Designing an antibody Fv against a DUF4258 domain-containing protein

The target is a DUF4258 domain-containing protein: MELLLSKHALEQARERGVGINEIKETVQKGAKNLQSKEEGKIVSLYRHIKVIFKKLKNKYFVISVMIRREQNGK

The starting Fv, with its heavy and light chains each numbered sequentially: VH: EVQLQQSGAELVKPGSSVKISCKTSGDTFTGYHINWVKQSHGKSLEWIGNIYPKSGYTRYNQKFKGKATLTVDKSSSTAYIQLNSLTSEDSAVYYCARQSVAGPSVEVYFFDYWGQGTTLTVSS VL: DIVMTQSPASLSASVGDTVTITCRASEFIGNDLTWYQQKQGGSPQLLVYAANKLGDAVPSRFSGSGSGTQFSLKINRLQPEDFGTYYCQHTYSGEYAFGGGTKLEIK

In silico complex, binder last:
């Protein structure tokens, strides 16, 4: 599976300490919902990670990387 | 050359708090996570958590939530760990370590530079 | 959570020996495995990252191998300065974890 990260997703991943293998696993194994039918955005949830991506011709384009139920300091 | 210089040894009483500093020199403080690691006598290393200085974003090992608080002061390129409600179980050497990444993407994280360690002794 | 298990816990060897230390992850971690060396009285120092890549200025007699859940660190032609404790670590998930360490002692 070929992944590309947007500049925004790369910054999010680095800030949160989320590695490429975690992102790949989330895209592959996560519970999926279509966030936007028109934009083709797919949300994938796996363990502590949420990834938003699009399917392109021969790759997946990662738009956003987040920590699920983030409650730092709460 | 990147260096992480930690504050000196601490001898404190149970129930008190302590704050250990980790000053980074050699450029680029805000672009790398600072991790904190506990080494108890006769035990392996335990990851406490990390902080991303640019944003202040923190992550903690669940075991240390409520015990440890990670902060930074960007103006002095210094990261801190505060340990609360100290007991003898908190006696250990505490290390800070810089987190680096291999490759042009977020390929693999690893700790490339370590502080010299700060010995904390909690004694009544 | 991912548990890292090192073996052996301790090892005695002579200068010139070849030794192998192993590290096992309880779950798949790909190549997100790092080896650190801690000499007596010192802090941990980077040795191998990404399972098999040497840190800067690390002698080529060190080599790492493995992927997935099984990893090894090999030290060829052991030198006096190689004695100390070796730790593996995963960075695959947000709660990083270290192995229990392997103490390498002079025989």
């Amino acid at each position: 599976m070929e992944l590309l990260l947007s500049k925004h997703a790369l910054e999010q991943a680095r800030e949160r300490g989320v590695g490429i293998n975690e992102i790949k696993e989330t895209v592959q194994k996560g519970a999926k919902n279509l966030q936007s039918k028109e934009e083709g955005k797919i949300v994938s949830l796996y363990r502590h990670i949420k990834v938003i991506f699009k399917k392109l011709k021969n790759k997946y384009f990662v738009i956003s990387v987040m920590i699920r139920r983030e409650q730092n300091g709460k | 050359e990147v260096q992480l210089q930690q504050s000196g040894a601490e001898l404190v009483k149970p129930g008190s708090s302590v704050k250990i500093s980790c000053k980074t020199s050699g450029d680029t403080f805000t672009g790398y996570h600072i991790n904190w690691v506990k080494q108890s006598h006769g035990k392996s290393l335990e990851w406490i958590g990390n902080i991303y200085p640019k944003s202040g974003y923190t992550r903690y090992n669940q075991k240390f939530k409520g015990k440890a608080t990670l902060t930074v002061d960007k103006s002095s390129s210094t990261a801190y760990i505060q340990l609360n409600s100290l007991t003898s179980e908190d006696s250990a050497v505490y290390y800070c370590a810089r987190q680096s990444v291999a490759g042009p993407s977020v390929e693999v994280y690893f700790f490339d530079y370590w502080g010299q360690g700060t010995t904390l002794t909690v004694s009544s | 959570d991912i548990v890292m298990t090192q073996s052996p816990a301790s090892l005695s060897a002579s200068v010139g020996d070849t030794v192998t230390i192993t590290c096992r992850a309880s779950e798949f971690i790909g190549n997100d495995l790092t080896w650190y060396q801690q000499k007596q009285g010192g802090s941990p120092q980077l040795l191998v990252y990404a399972a098999n890549k040497l840190g800067d200025a690390v002698p080529s007699r060190f080599s790492g191998s493995g992927s997935g859940t099984q990893f090894s660190l090999k030290i060829n032609r052991l030198q006096p300065e190689d004695f100390g404790t070796y730790y593996c670590q995963h960075t695959y998930s947000g709660e990083y974890a270290f192995g229990g360490g392997t103490k390498l002692e002079i025989k």

Every structure and outcome here comes from computation, with nothing measured in the lab.

What happens with serine in place of heavy Tyr57, glutamate in place of heavy Arg59 and lysine in place of heavy Glu107? The variant comes out behind in the prediction, so the starting design remains the template, the best design so far. Tyr57 lay against target Glu15, Arg16 and Glu70, Arg59 hydrogen-bonded to the target's Arg16 backbone, and Glu107 touched target Ile20. The variant has no reliable pose, and the effects of two charge reversals and a lost ring cannot be separated.

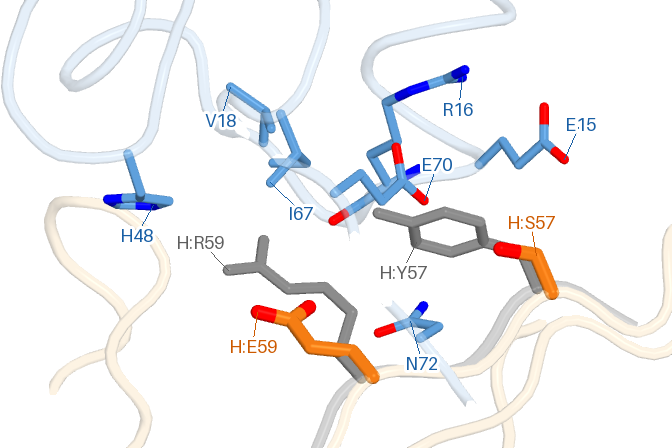
Heavy Glu59 and Ser57 (orange) replace arginine and tyrosine (gray), overlaid on the template's pose near target Glu15, Arg16 and Glu70 (blue). In every panel, a dashed line is a polar contact in that particular model; the text follows the consensus of the predictions, so the two can differ.

How does glycine in place of heavy Val106 fare? It is predicted to destabilize the complex and is dropped. Valine nestled against target Ala13, Arg14, Gly19 and Ile20, with a backbone hydrogen bond to Ile20. Glycine could still make that bond, yet no dependable pose emerges, suggesting that the side chain's bulk or its restraint on the loop matters.

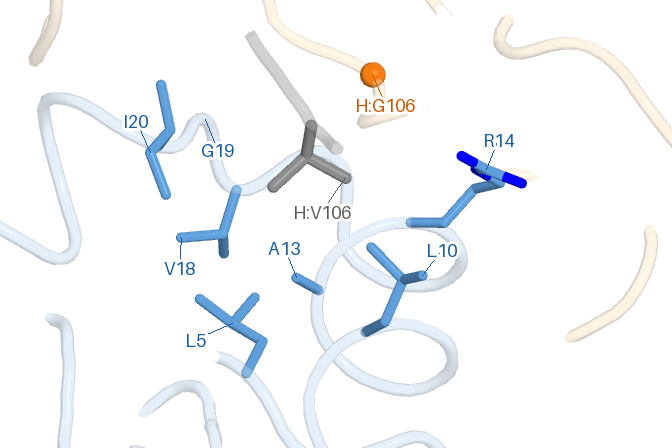
Glycine in place of heavy Val106, beside target Ala13, Arg14, Gly19 and Ile20.

And leucine in place of heavy Val106? This variant comes out ahead in the prediction and becomes the template. Leucine keeps the backbone bond to target Ile20 and the packing against Ala13 and Arg14, trading packing at Gly19 and Ile20 for Leu10. Its longer hydrophobic reach along the target helix probably explains the gain. Elsewhere, light Ser93 meets target Glu22, while hydrogen bonds from heavy Tyr109 to target Ala13 and from light Tyr92 to target Glu25 disappear.

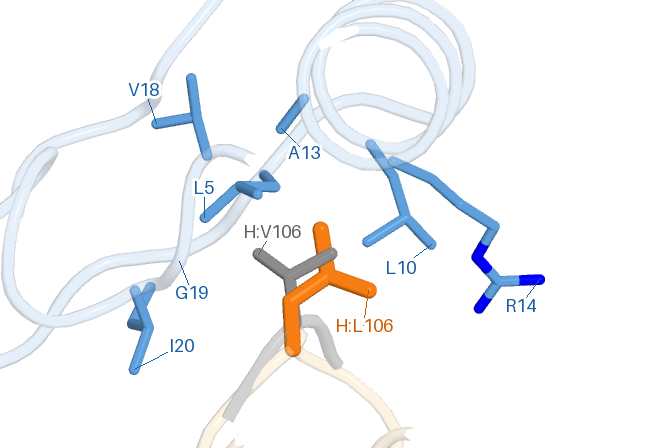
Leucine in place of heavy Val106, with target Leu10, Ala13, Arg14 and Ile20.

What about leucine in place of both heavy Arg59 and heavy Tyr109? The pair is predicted to destabilize the complex severely and is discarded. In this template, Arg59 hydrogen-bonds to target His48 and the Gly17 backbone, while Tyr109 covers target Gly17 and Val18 and bonds to the latter's backbone. Leucine offers neither a polar tip nor a flat ring, and the variant cannot be placed with confidence. Either mutation could be responsible.

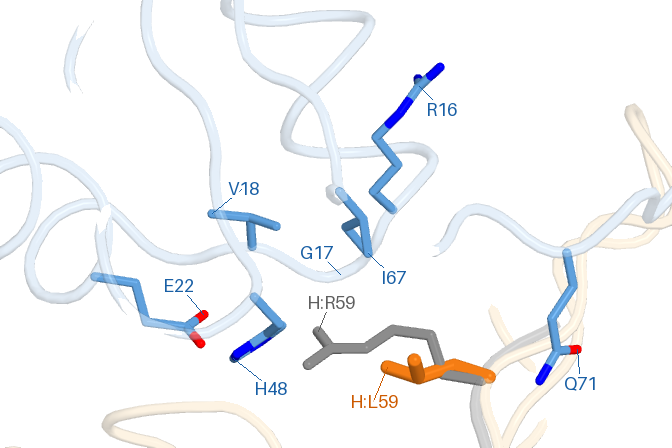
Leucine in place of heavy Arg59, overlaid on the template's pose near target Gly17, Glu22 and His48.

What does asparagine in place of heavy Tyr57 do? It is predicted to stabilize the complex and is carried forward. Tyrosine rested against target Glu15, Arg16 and Ile67, whereas asparagine only grazes Glu15 and Arg16. The contacts do not explain the gain, though a compact polar group may sit more comfortably beside these charged residues.

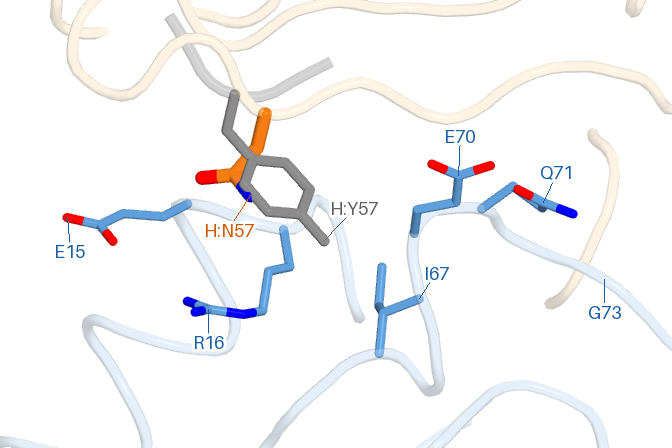
Asparagine in place of heavy Tyr57, near target Glu15, Arg16 and Ile67.

How about asparagine in place of heavy Tyr109? The variant falls far behind in the prediction, and the template stands. Tyrosine spread across the target's Gly17, Val18 and Gly19 loop and hydrogen-bonded to its backbone, but asparagine yields no trustworthy pose. Glycines leave the backbone exposed, and a broad ring probably covers that surface better than a small amide can.

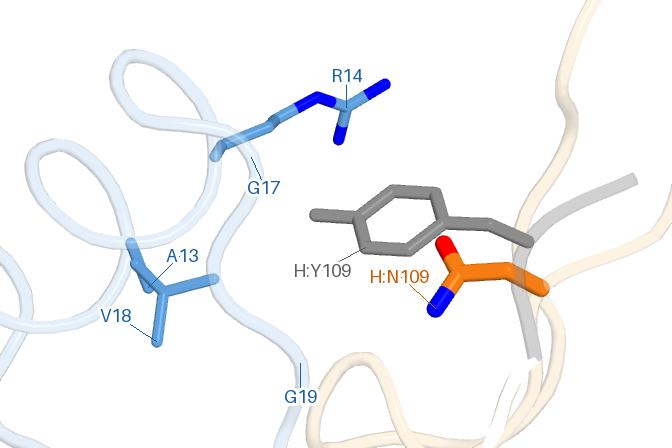
Asparagine in place of heavy Tyr109, beside target Gly17, Val18 and Gly19.

What follows from glutamate in place of heavy His33 and asparagine in place of light Tyr92? Together they are predicted to destabilize the complex greatly, and neither is kept. His33 hydrogen-bonded to the backbone of target Glu15 and Gly17, and Tyr92 leaned on target Asn21. A negative charge near target Glu15 may be unwelcome, but the new pose is uncertain and neither mutation is tested alone.

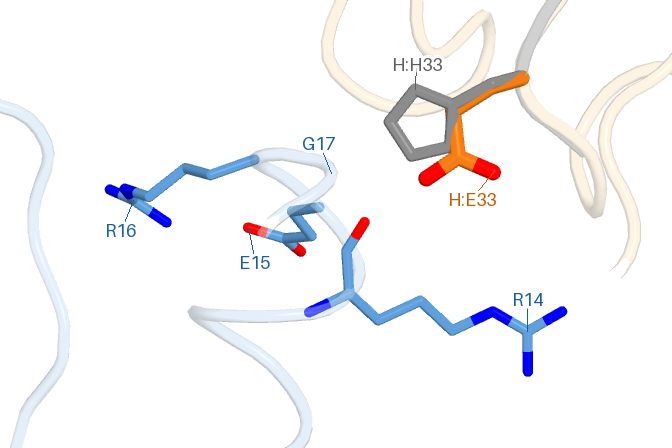
Glutamate in place of heavy His33, overlaid on the template's pose by target Glu15 and Gly17.

How does the design respond to histidine in place of heavy Tyr32 and phenylalanine in place of heavy Tyr109? It comes out ahead in the prediction, and both mutations enter the template. Position 32 makes no lasting target contact either way. Phenylalanine still covers target Gly17, Val18 and Gly19 but gives up the hydrogen bond to Val18, while heavy Asn57 settles against target Arg16. The hydroxyl at 109 therefore seems dispensable, although the gain belongs to the pair.

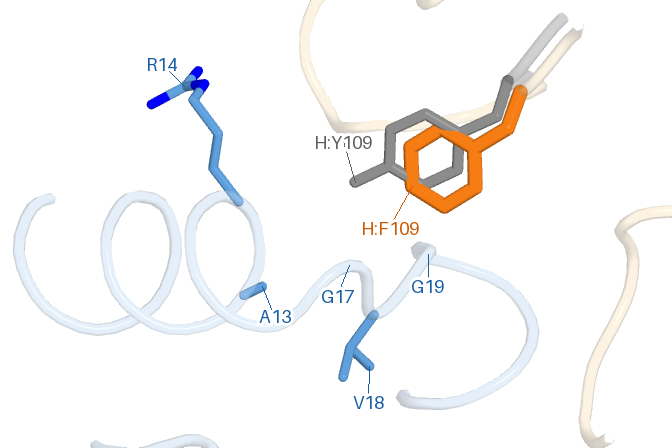
Phenylalanine in place of heavy Tyr109, with target Gly17, Val18 and Gly19.

What of leucine in place of heavy Ser105, proline in place of light Asp32 and threonine in place of light Gly94? The trio is predicted to stabilize the complex, giving a new template. Like serine, Leu105 only brushes target Leu10 and Ile20. Pro32 loses aspartate's hydrogen bond to target Asn21, and Thr94 retains a backbone hydrogen bond to target Glu22. These contacts offer no clear explanation. Proline and threonine might stiffen their loops, but no single mutation can be credited.

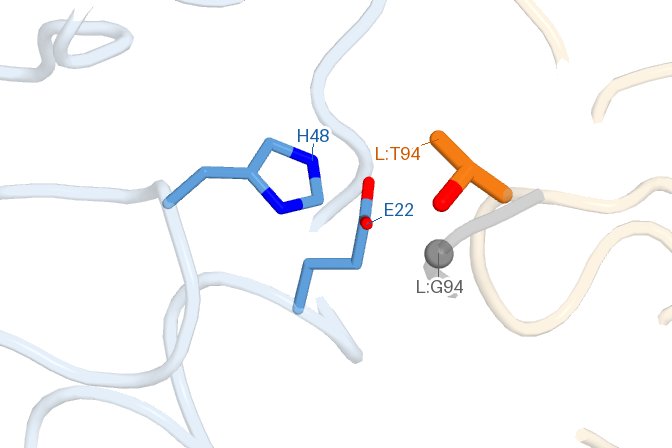
Threonine in place of light Gly94, near target Glu22 and His48.

What happens with tyrosine in place of heavy Phe110? The variant comes out about level in the prediction, so phenylalanine stays. Neither ring holds a contact with the target, which presumably leaves the added hydroxyl without a partner there.

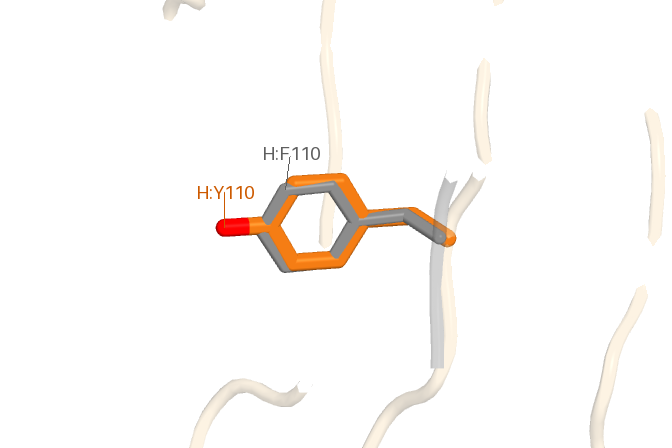
Tyrosine in place of heavy Phe110, with no target residue near enough to show.

How do tyrosine in place of heavy His33 and phenylalanine in place of heavy Leu106 fare? They put the variant far behind in the prediction and are set aside. His33 fitted against target Glu15 and Gly17, and Leu106 against target Leu10, Ala13 and Arg14. Both replacements are bulkier, so crowding at either site is plausible, though there is no reliable pose to confirm it.

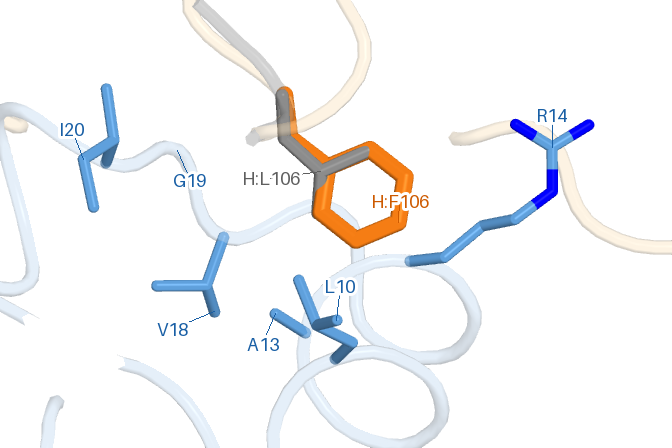
Phenylalanine in place of heavy Leu106, beside target Leu10, Ala13 and Arg14.

What does glycine in place of heavy Phe109 do? It is predicted to destabilize the complex sharply, and the template keeps phenylalanine. Removing the ring that covered target Gly17, Val18 and Gly19 leaves no convincing pose. Together with the asparagine result, this points to aromatic packing as the position's main contribution.

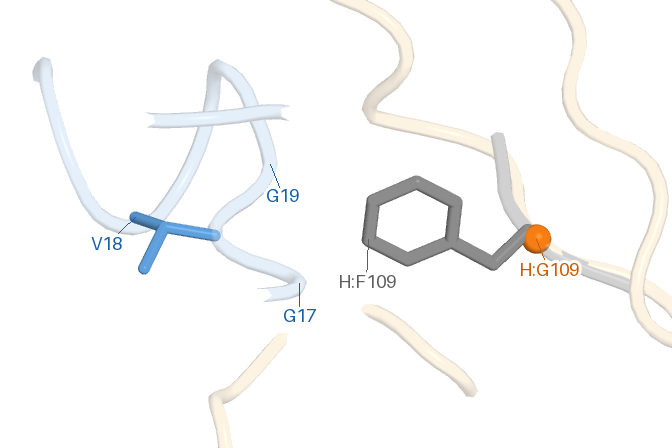
Glycine in place of heavy Phe109, overlaid on the template's pose with target Gly17, Val18 and Gly19.

And glutamate in place of heavy Arg59, with threonine in place of light Tyr92? This combination comes out far behind in the prediction and is dropped. By now Arg59 forms a salt bridge with target Glu22, bonds to the Gly17 backbone and touches Ile67. Tyr92 rests on target Asn21 and Glu25, again hydrogen-bonding to the latter. The variant's pose is unresolved, but glutamate could repel target Glu22, and threonine may be too short to reach Glu25.

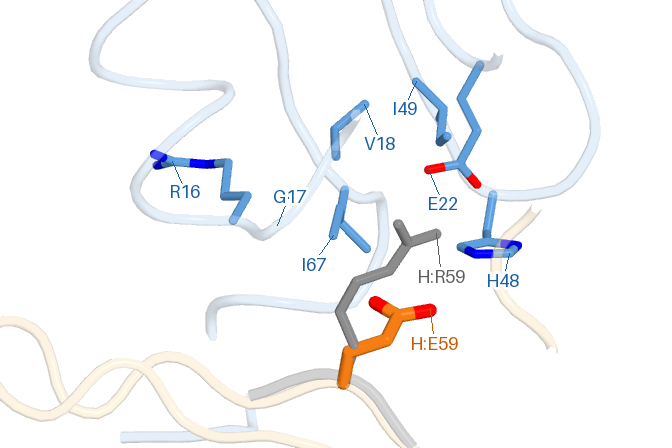
Glutamate in place of heavy Arg59, overlaid on the template's pose near target Gly17, Glu22 and Ile67.

What about methionine in place of heavy Gln99? The predicted stability of the complex hardly changes, and glutamine is retained. Neither residue consistently meets the target, so exchanging polar for hydrophobic seems to matter little here.

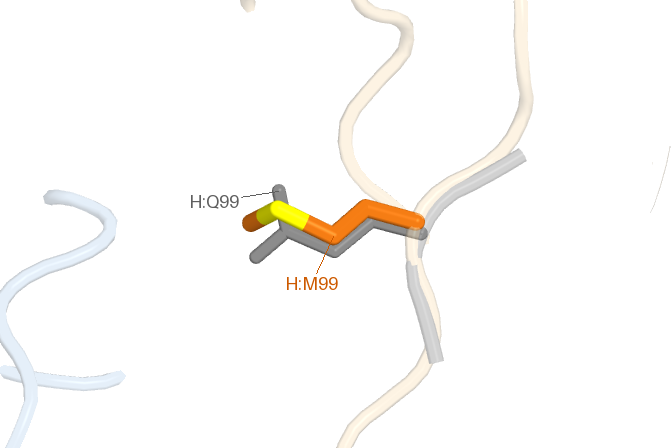
Methionine in place of heavy Gln99, with no target residue close enough to draw.

How does aspartate in place of heavy Gly31 compare? It roughly ties with the template in the prediction and is not adopted. The mutation adds a negative charge to the first heavy-chain binding loop, but like glycine, aspartate finds no steady partner on the target.

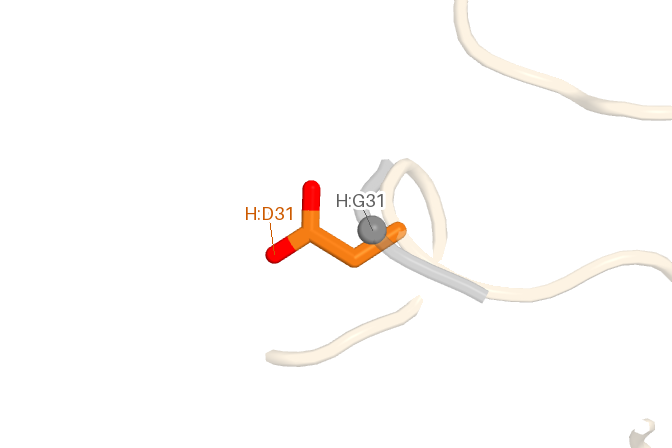
Aspartate in place of heavy Gly31, with the target out of range.

What comes of serine in place of light Asn52? It is predicted to leave the complex about as stable as before, so the template is unchanged. One small polar residue replaces another in the second light-chain binding loop, and neither maintains contact with the target.

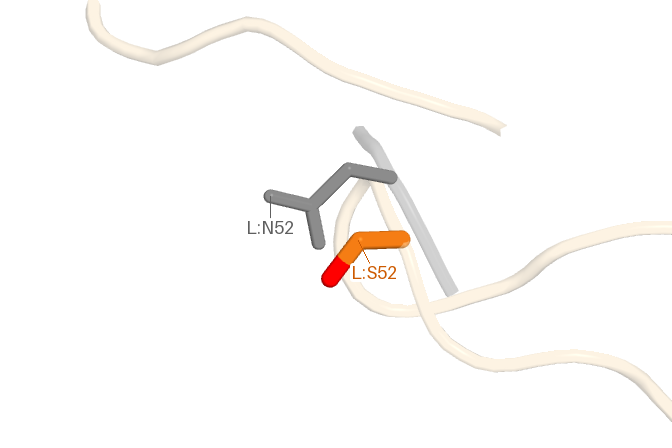
Serine in place of light Asn52, with no target residue nearby.

What happens with valine in place of heavy Leu106 and phenylalanine in place of light Tyr92? The variant lands far behind in the prediction and is not kept. Valine preserves the backbone bond to target Ile20 and touches Arg14 and Gly19, but loses Leu10 and Ala13. Phenylalanine stays against target Asn21 but loses both the packing and the hydrogen bond at Glu25. A new hydrogen bond from light Thr94 to target Glu22 apparently cannot compensate. Valine trailed leucine earlier, so it probably contributes, but each mutation's share is unknown.

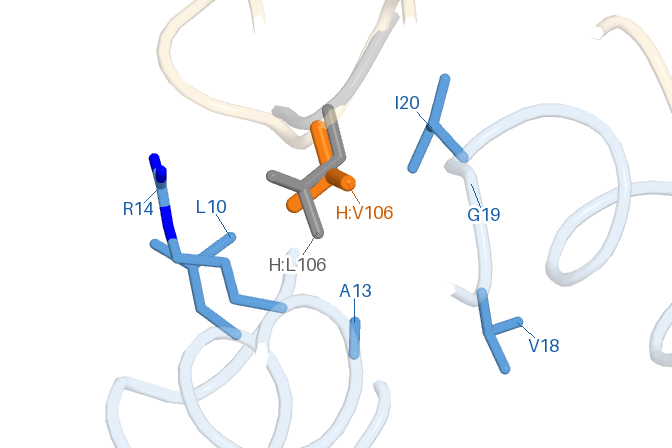
Valine in place of heavy Leu106, with target Leu10, Ala13, Arg14 and Gly19.

How about leucine in place of heavy Gly56, glutamate in place of heavy Pro104 and isoleucine in place of heavy Glu107? These mutations are predicted to destabilize the complex strongly, and the template stands. Gly56 had no regular target contact, Pro104 skimmed target Leu10, and Glu107 lay against target Ile20. Such sparse contacts hardly explain why the variant lacks a reliable pose. Replacing glycine and proline may reshape the loops.

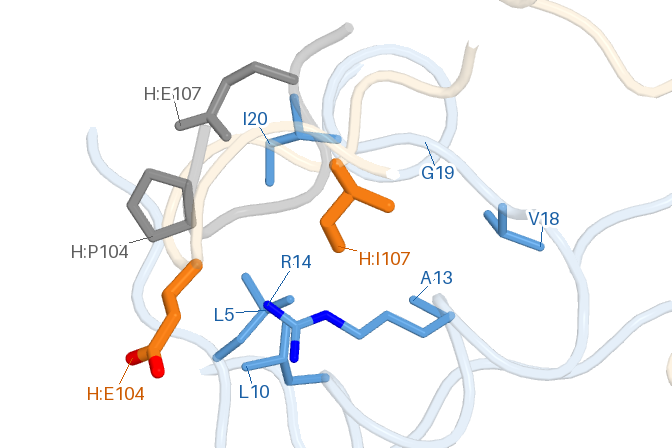
Isoleucine in place of heavy Glu107 and glutamate in place of heavy Pro104, near target Leu10 and Ile20.

The best design overall comes out far ahead of the start in the prediction, with a confidently modelled interface. It carries heavy His32, Asn57, Leu105, Leu106 and Phe109, plus light Pro32 and Thr94.

Its sequence is: VH: EVQLQQSGAELVKPGSSVKISCKTSGDTFTGHHINWVKQSHGKSLEWIGNIYPKSGNTRYNQKFKGKATLTVDKSSSTAYIQLNSLTSEDSAVYYCARQSVAGPLLEVFFFDYWGQGTTLTVSS VL: DIVMTQSPASLSASVGDTVTITCRASEFIGNPLTWYQQKQGGSPQLLVYAANKLGDAVPSRFSGSGSGTQFSLKINRLQPEDFGTYYCQHTYSTEYAFGGGTKLEIK

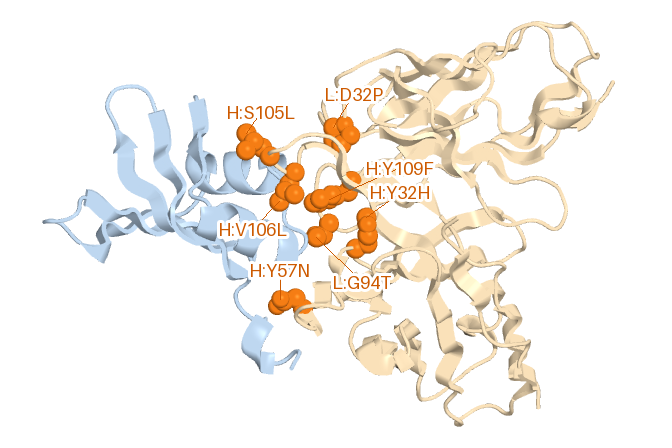
The final complex, with the target pale blue, the binder pale orange and the side chains that differ from the start as orange spheres.

The predictions favor a binder that grips the target's Gly17 to Gly19 loop and the helices on either side. Heavy 109 does best with an aromatic ring over that loop, and needs no hydroxyl. Heavy 106 favors leucine, which reaches target Leu10 while its backbone bonds to Ile20. At heavy 57, beside target Glu15 and Arg16, compact asparagine is preferred to tyrosine.

Polar contacts surround this core, though the evidence for them comes from combined mutations: heavy His33 on the target's Glu15 and Gly17 backbone, positively charged heavy Arg59 by target Glu22, and light Tyr92 bonding to target Glu25. Heavy Tyr52 and light Tyr96 also meet the target but are untested. Single changes away from the interface make little predicted difference. The predictions argue against removing the ring at heavy 109 or shrinking heavy 106 and, less certainly, against acidic residues at heavy 33 and 59 or bulkier side chains at heavy 33 and 106.